# A Minibinder against an HPt Domain from Methyloceanibacter

The target was an HPt (histidine phosphotransfer) domain-containing protein from Methyloceanibacter, and the sequence used may represent only one of its domains.

Target sequence: MGGEQARRVGTVETHADAERPEAPVDMAHLARYTLGDAALEREVLELFCTQSVTYLEQLRAATSHKDWCHAAHSLKGSARAVGAWRMARAAEYIEALREDIPPEVRAAQIGELETSLQEATAFVANLVGDRGP

Starting minibinder, 69 residues: SLAERRLRRNVPTARRLARKHPAIVRRRGVPDPPKDARRFHRLLRGILPEAFQVVAAEDGIDLAALDQD

Predicted starting complex, target first:
């Protein structure tokens, strides 16, 4: 019984990333957890954006490795929950950084994470803004 | 404190959402409400872990059970 695993990411072809960027939020994933309730999806996504900004602020303000790891872990968990896979990967990378990484490398990695959050936030704003019911 | 204020703001939202899901998504004879509720509760915990902990204590949500499936 060598069938596909249940946790395998959707098997859509993704061989041309430069041609079609990955969506900032995997709405098929989110629908599995909200069971397709659009009003719930919007509310969850708005919470995700608000909380992710808070966690990013905590990451930037971290003065200990413990606080750094905690903030990165929170960002990773939030992103995985809603299916923001690019952001989750960036947060996971940041969580794994060693304590002795030069400050400029840390700043560059925070920048990459911030970019992914901005993309997800813009995506969510399009979904809940002028789209109406 | 800032942390206490954040928690106070987030708990009402987490409470409303945690109680809303089982009533909204039920389809006759298809979903398994405990599994569906656990799935949605894991989503909420991912986003608002501290506020969800408060709600889980209030509502008797078994946090260990959320991690079992």
């Amino acid at each position: 019984m060598g069938g596909e695993q249940a946790r395998r990411v959707g098997t859509v072809e993704t061989h041309a990333d430069a041609e079609r960027p990955e969506a900032p939020v995997d709405m098929a994933h989110l629908a599995r957890y909200t069971l397709g309730d659009a009003a719930l999806e919007r509310e969850v996504l708005e919470l995700f954006c608000t909380q992710s900004v808070t966690y990013l602020e905590q990451l930037r303000a971290a003065t200990s490795h413990k606080d750094w790891c905690h903030a990165a872990h929170s960002l990773k968990g939030s992103a995985r929950a809603v299916g923001a896979w690019r952001m989750a990967r960036a947060a996971e990378y940041i969580e794994a950084l060693r304590e002795d990484i030069p400050p400029e490398v840390r700043a560059a990695q925070i920048g990459e994470l911030e970019t992914s959050l901005q993309e997800a936030t813009a995506f969510v704003a399009n979904l809940v803004g002028d789209r109406g019911p | 404190s800032l942390a206490e204020r954040r928690l106070r703001r987030n708990v009402p939202t987490a409470r409303r959402l945690a109680r809303k899901h089982p009533a909204i998504v039920r389809r006759r004879g298809v979903p398994d409400p405990p599994k569906d509720a656990r799935r949605f509760h894991r989503l909420l915990r991912g986003i608002l872990p501290e506020a969800f902990q408060v709600v889980a204590a209030e509502d008797g949500i078994d946090l260990a059970a959320l991690d079992q499936d």

The site on the target was mostly helical. Its hydrophobic surface included L30, Y33, L40, V44, L47, A81 and V82, bordered by polar residues such as E43, Q51 and S78 and by a loop carrying L35 and D37. The binder met this surface mainly through its first two helices. Each variant was made from the best design so far, called the working design, and compared with it. All structures and outcomes described here were computed, and none rests on a binding measurement.

## Helix 2 and the surrounding scaffold

The predicted grip of the I61D variant on the target loosened sharply. Binder I61 lay in a loop and had no stable contact with the target, yet with aspartate there the complex could not be modelled reliably. Interface contacts did not explain this, although the isoleucine may have supported the binder's own fold.

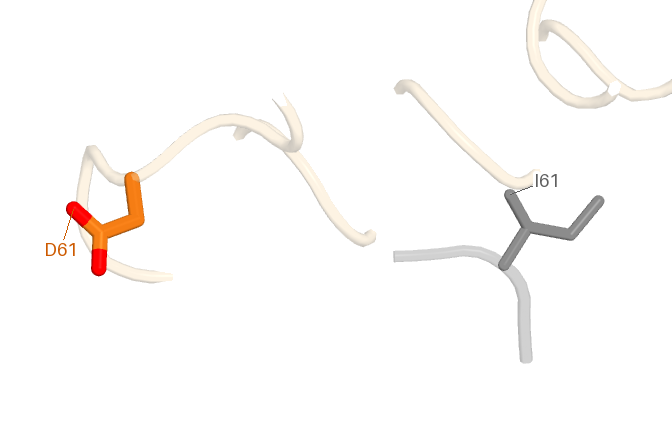
I61D is superimposed on the earlier pose, with the old side chain gray and the new one orange; target residues, blue in other close-ups, are too distant to appear. Each close-up shows one of several predicted models, with close polar atoms joined by dashes; the text follows the consensus of the predictions, so the two can differ.

After F40S, in binder helix 2, modelled binding was greatly reduced. The phenylalanine had rested against target T34, L40 and V44, whereas serine only grazed target Y33. Binder L43 also lost target V82. A small hydroxyl side chain probably left the hydrophobic patch uncovered.

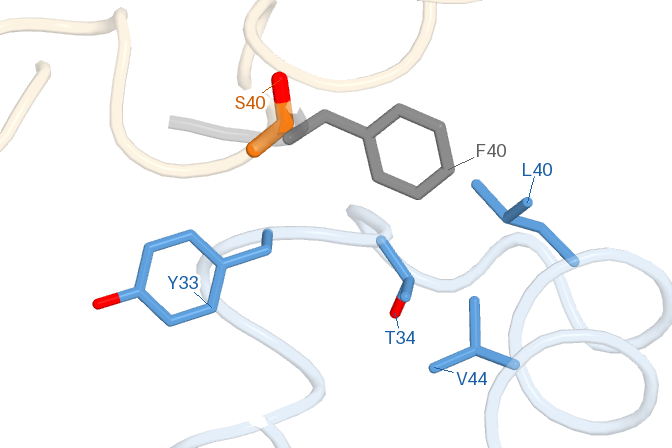
F40S is shown with target Y33, T34, L40 and V44.

With R39W, one position earlier, predicted binding dropped. Both arginine and tryptophan lay against target Y33, so the contacts offered no clear cause. A flexible, charged side chain may suit this position better than a rigid ring system.

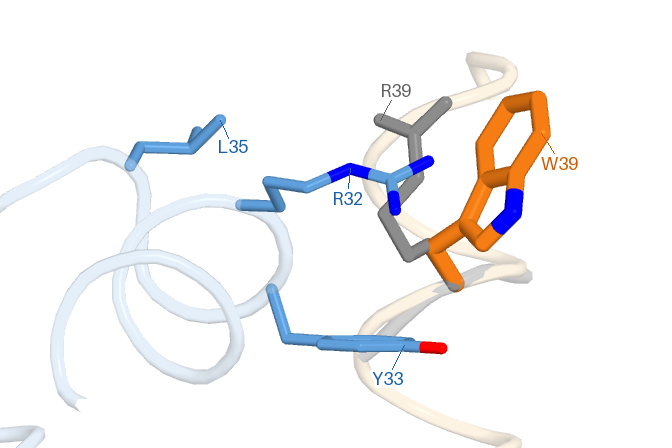
R39W appears beside target R32, Y33 and L35.

The pair T13F and L43V was predicted to be a major setback. In helix 1, phenylalanine kept the threonine's contact with target L47, and binder K20 gained a salt bridge to target E43. In helix 2, leucine had spanned target L30, Y33, V44, A81 and V82, but valine reached only Y33 and A81. The shorter side chain was a plausible cause, though its effect could not be separated from that of T13F. The starting sequence remained the working design.

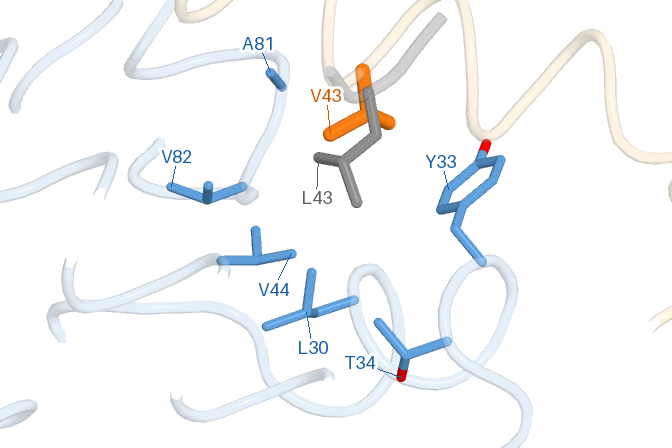
L43V is drawn among target L30, Y33, T34, V44, A81 and V82.

## Helix 1 and the region around target L35

With H21Q and A65E together, the computed grip tightened, and both mutations entered the working design. Binder H21, in helix 1, had leaned on target L35, while glutamine only brushed target D37. Position 65, in helix 4, made no lasting target contact in either form. The contacts did not account for the gain, and neither mutation could be credited alone.

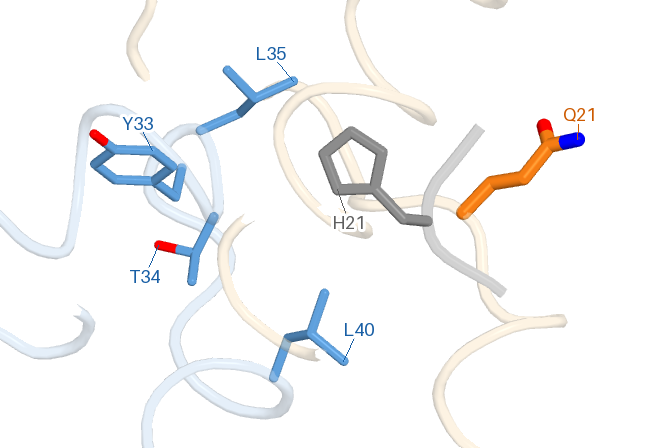
H21Q is shown near target Y33, T34, L35 and L40.

Predicted binding after V25F, in helix 1, was essentially unchanged. Valine had scarcely reached target L35, whereas phenylalanine settled against both T34 and L35. Binder I24 also gained target D37, and binder V30 gained target L35. The added contact brought no evident benefit, and the mutation was not retained.

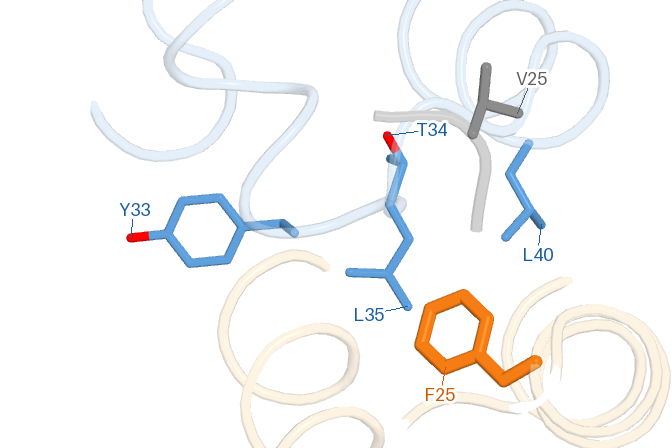
V25F appears with target Y33, T34, L35 and L40, the old binder superimposed on the new pose.

With V25A at the same position, modelled binding rose markedly. Alanine, like valine, made only glancing contact with target L35, and the differences lay elsewhere. Binder R6 gained a salt bridge to target E57, while binder Q21 gained a hydrogen bond to the backbone of target Y33 and contact with target L40. Binder L43 lost target L30. Alanine favors helices more than valine does and may have let helix 1 seat better. V25A was carried forward.

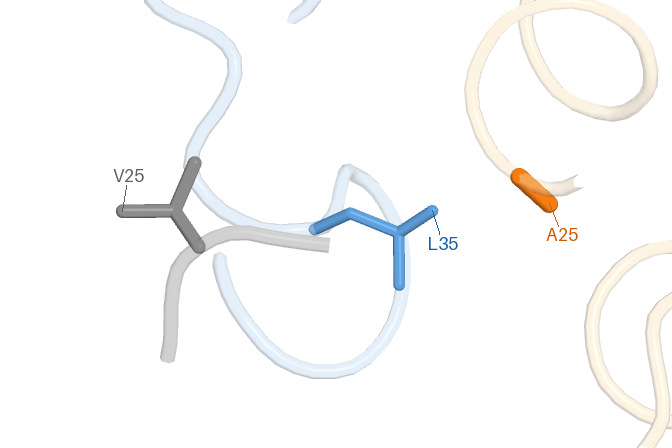
V25A is shown with target L35, the old binder overlaid on the new pose.

L17N, also in helix 1, was a severe predicted setback. The leucine had lain against target E43, and the asparagine variant yielded no dependable placement on the target. Asparagine is polar and a poor helix former, so it may have disturbed both the packing and the helix.

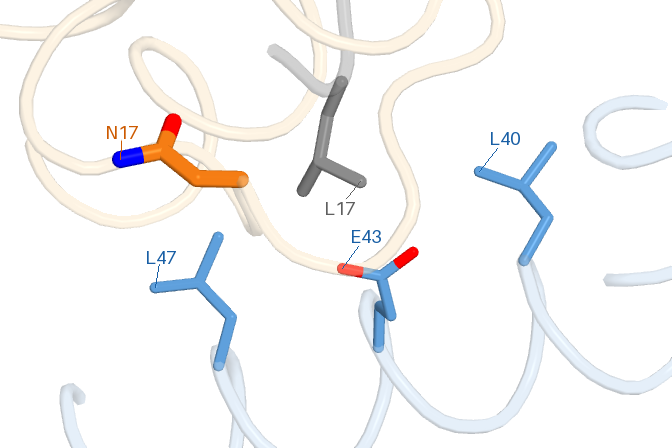
L17N is superimposed on the earlier pose beside target L40, E43 and L47.

## The hydrophobic face and its polar border

The computed grip of the variant carrying R6H and F40M loosened greatly. In helix 1, histidine kept contact with target T54 but lost the arginine's salt bridge to E57. Binder F40 had touched target Y33, L40 and V44, of which methionine retained only L40. Either the missing charge or the missing ring could have been responsible.

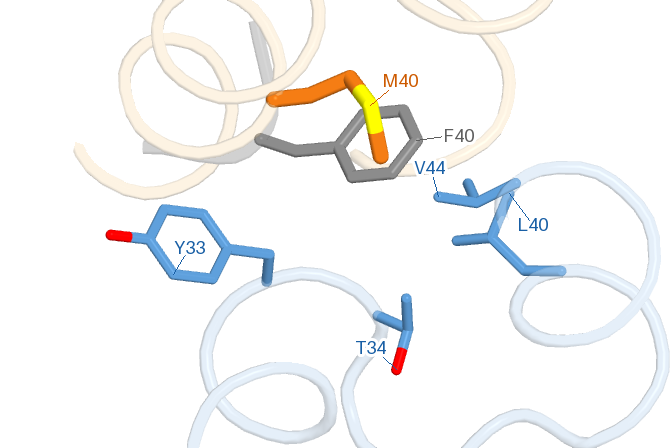
F40M is drawn with target Y33, T34, L40 and V44.

After K20R, Q21L and I47L, expected binding was about the same. Binder R20 kept the salt bridge to target E43 and added another to D37. Binder L21 exchanged the hydrogen bond to target Y33 for packing against T34 and L35. At binder position 47, in helix 2, leucine kept target L47 and the backbone hydrogen bond to Y55, but traded Q51 and V82 for F48, S78 and A81. Gains and losses may have cancelled, and none of these mutations was kept.

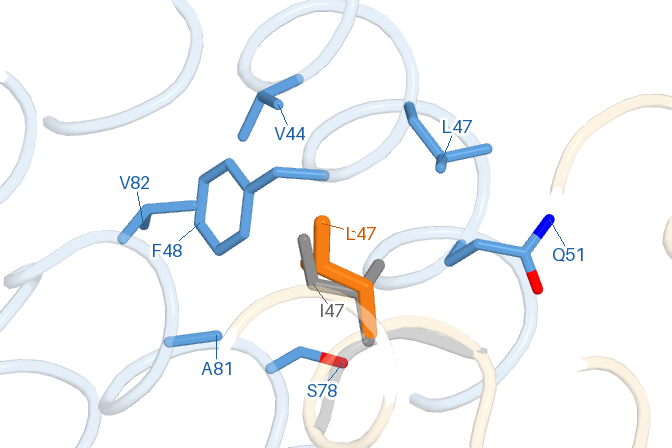
I47L appears among target V44, L47, F48, Q51, S78, A81 and V82.

Given P12S, R26E and R28Q, all in helix 1, predicted binding rose. Positions 12 and 26 had no persistent target contact before or after. Glutamine 28 preserved the hydrogen bond to the backbone of target L35 but gave up the salt bridge to D37. Elsewhere, binder I24 gained target L35 and binder L43 regained target L30, while binder Q21 and F40 lost their contacts with target Y33. Removing a proline and reducing positive charge may have steadied this arginine-rich helix, but no mutation was tested alone. All three joined the working design.

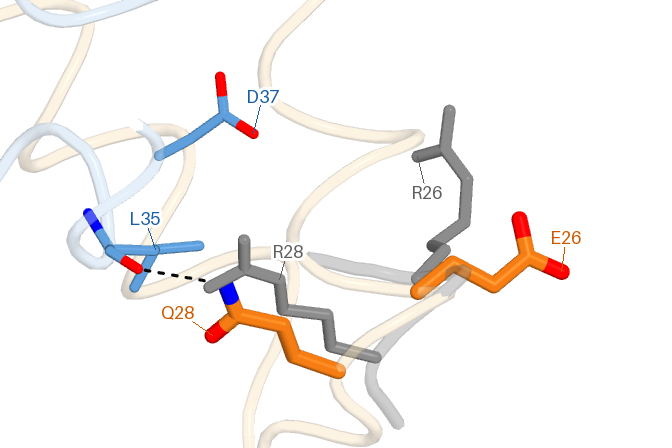
R28Q and R26E are shown with target L35 and D37.

The combination of R6K, F40Y and L44A was modelled as a large step backward. Lysine lost the salt bridge to target E57, and tyrosine merely skimmed target Y33 and L35 where phenylalanine had covered L40 and V44. Alanine 44, in helix 2, lost a faint contact with target L47. The tyrosine hydroxyl may have been poorly tolerated on a nonpolar patch, although the other mutations could also have contributed.

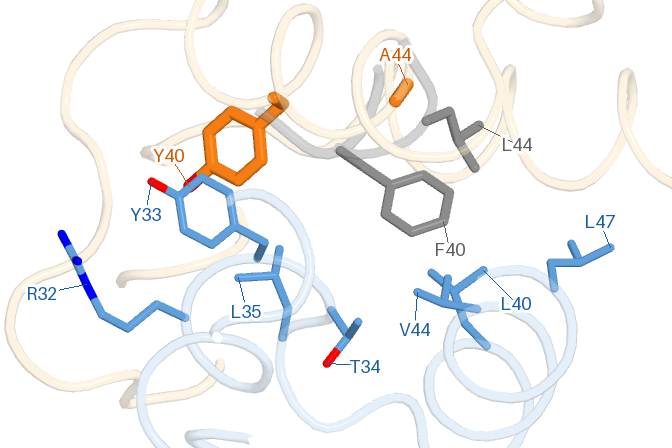
F40Y and L44A are drawn with target R32, Y33, T34, L35, L40, V44 and L47.

## The ends of helix 2 and neighbouring contacts

The L48K variant had a far looser predicted grip. Binder L48, in the loop after helix 2, had nestled against target L47 and Q51. Lysine found no stable partner, the binder shifted, and the links from binder R6 to target E57 and from binder N10 to target Q51 disappeared. The leucine probably served as a hydrophobic anchor that a charged residue could not replace.

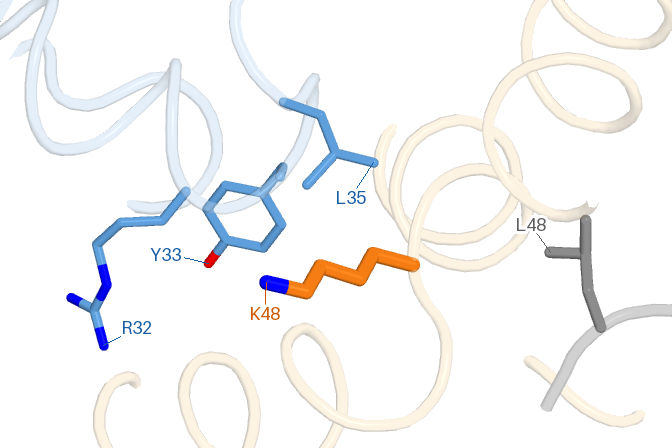
L48K appears with target R32, Y33 and L35, the old binder superimposed on the new pose.

Computed binding after L43F and L48I was reduced. Isoleucine 48 retained target L47 and Q51, and phenylalanine 43 kept the leucine's partners except target V82. However, binder F40 lost target V44, and binder I47 lost target L47. The larger ring may have displaced its neighbours, though an effect of L48I could not be excluded.

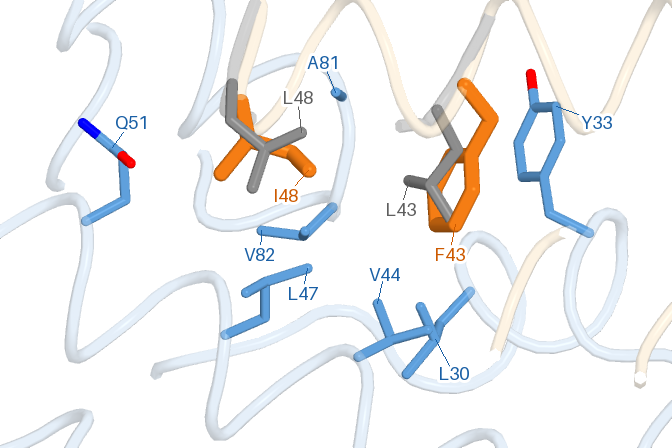
L43F and L48I are shown with target L30, Y33, V44, L47, Q51, A81 and V82.

With D36A, in helix 2, predicted binding stayed level. Aspartate had touched target L35, whereas alanine had no regular partner. Binder Q21 picked up target L35 and a hydrogen bond to the backbone of Y33, which may have offset losses at binder R6 and L43. The aspartate appeared dispensable, but it stayed in the working design.

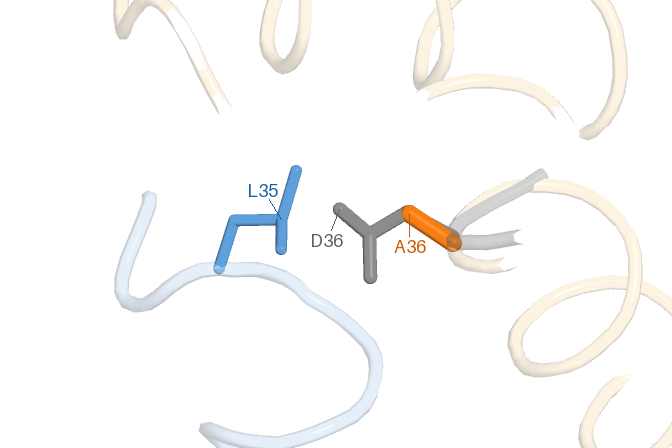
D36A is drawn beside target L35.

K20R, F40N and I47W together were predicted to be a serious setback. The original residues had supplied a salt bridge to target E43 and packing against target L40, V44, L47, Q51 and V82. The variant gave no trustworthy pose from which to read new contacts. Because K20R had been tolerated in another combination, the polar residue at 40 and the bulky ring at 47 were the likelier causes.

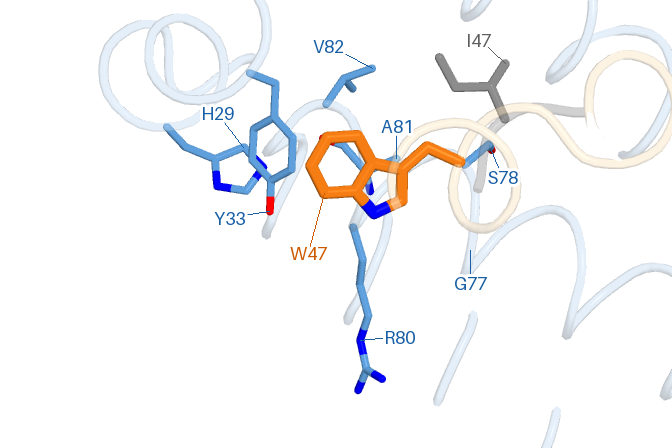
I47W is overlaid on the earlier pose with target H29, Y33, G77, S78, R80, A81 and V82.

With R6K and I24W, both in helix 1, the modelled grip loosened. Lysine maintained the salt bridge to target E57 this time. Tryptophan kept the isoleucine's contacts with target L35, D37 and L40 and added hydrogen bonds to the backbone of T34 and L35. However, binder Q28 lost its hydrogen bond to target L35, and binder L43 and I47 lost target L30 and Q51, respectively. Accommodating the ring may have disturbed these contacts, but the two mutations were not separated.

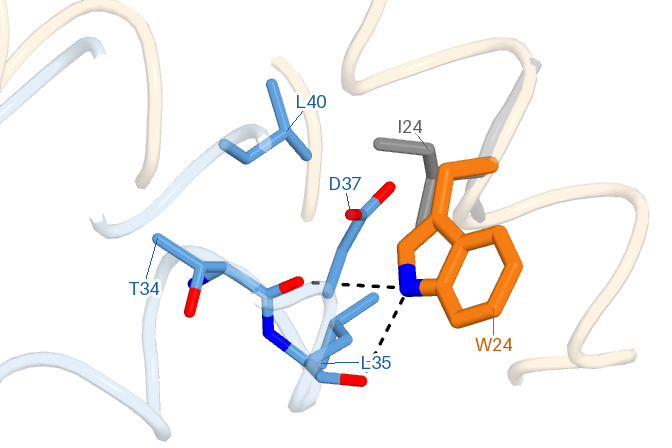
I24W appears with target T34, L35, D37 and L40.

## What the target wants from a binder

The best design carried P12S, H21Q, V25A, R26E, R28Q and A65E. It was predicted to bind far better than the starting sequence, and its interface was modelled with confidence.

Final sequence: SLAERRLRRNVSTARRLARKQPAIAERQGVPDPPKDARRFHRLLRGILPEAFQVVAAEDGIDLAELDQD

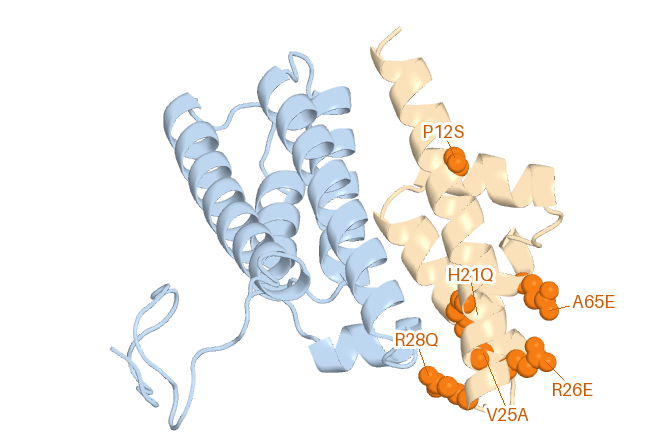
The whole final complex is shown with the target pale blue, the binder pale orange and the side chains that differ from the start as orange spheres.

The predictions favored keeping the binder's hydrophobic contacts: F40 against target L40 and V44, L43 across target L30, Y33, V44, A81 and V82, and I47 and L48 against target L47 and Q51. Phenylalanine appeared best at binder position 40, and medium-sized aliphatic side chains at 43, 47 and 48. Backbone hydrogen bonds from binder G46 and I47 to target S78 and Y55 accompanied this packing.

Along helix 1, the favored design placed R16, L17 and K20 at target E43, R6 at target E57 and N10 at target Q51, while I24 and Q28 met the target's L35 loop. Alanine was preferred at binder position 25, the only gain traced to a single mutation.

The predictions argued against polar or charged replacements for binder L17, F40, L48 and the scaffold residue I61, and against tryptophan in place of R39. No variant that introduced a large aromatic residue improved predicted binding. Overall, the models favored an intact hydrophobic centre combined with modest changes around it, possibly because these helped helix 1 form and settle against the target.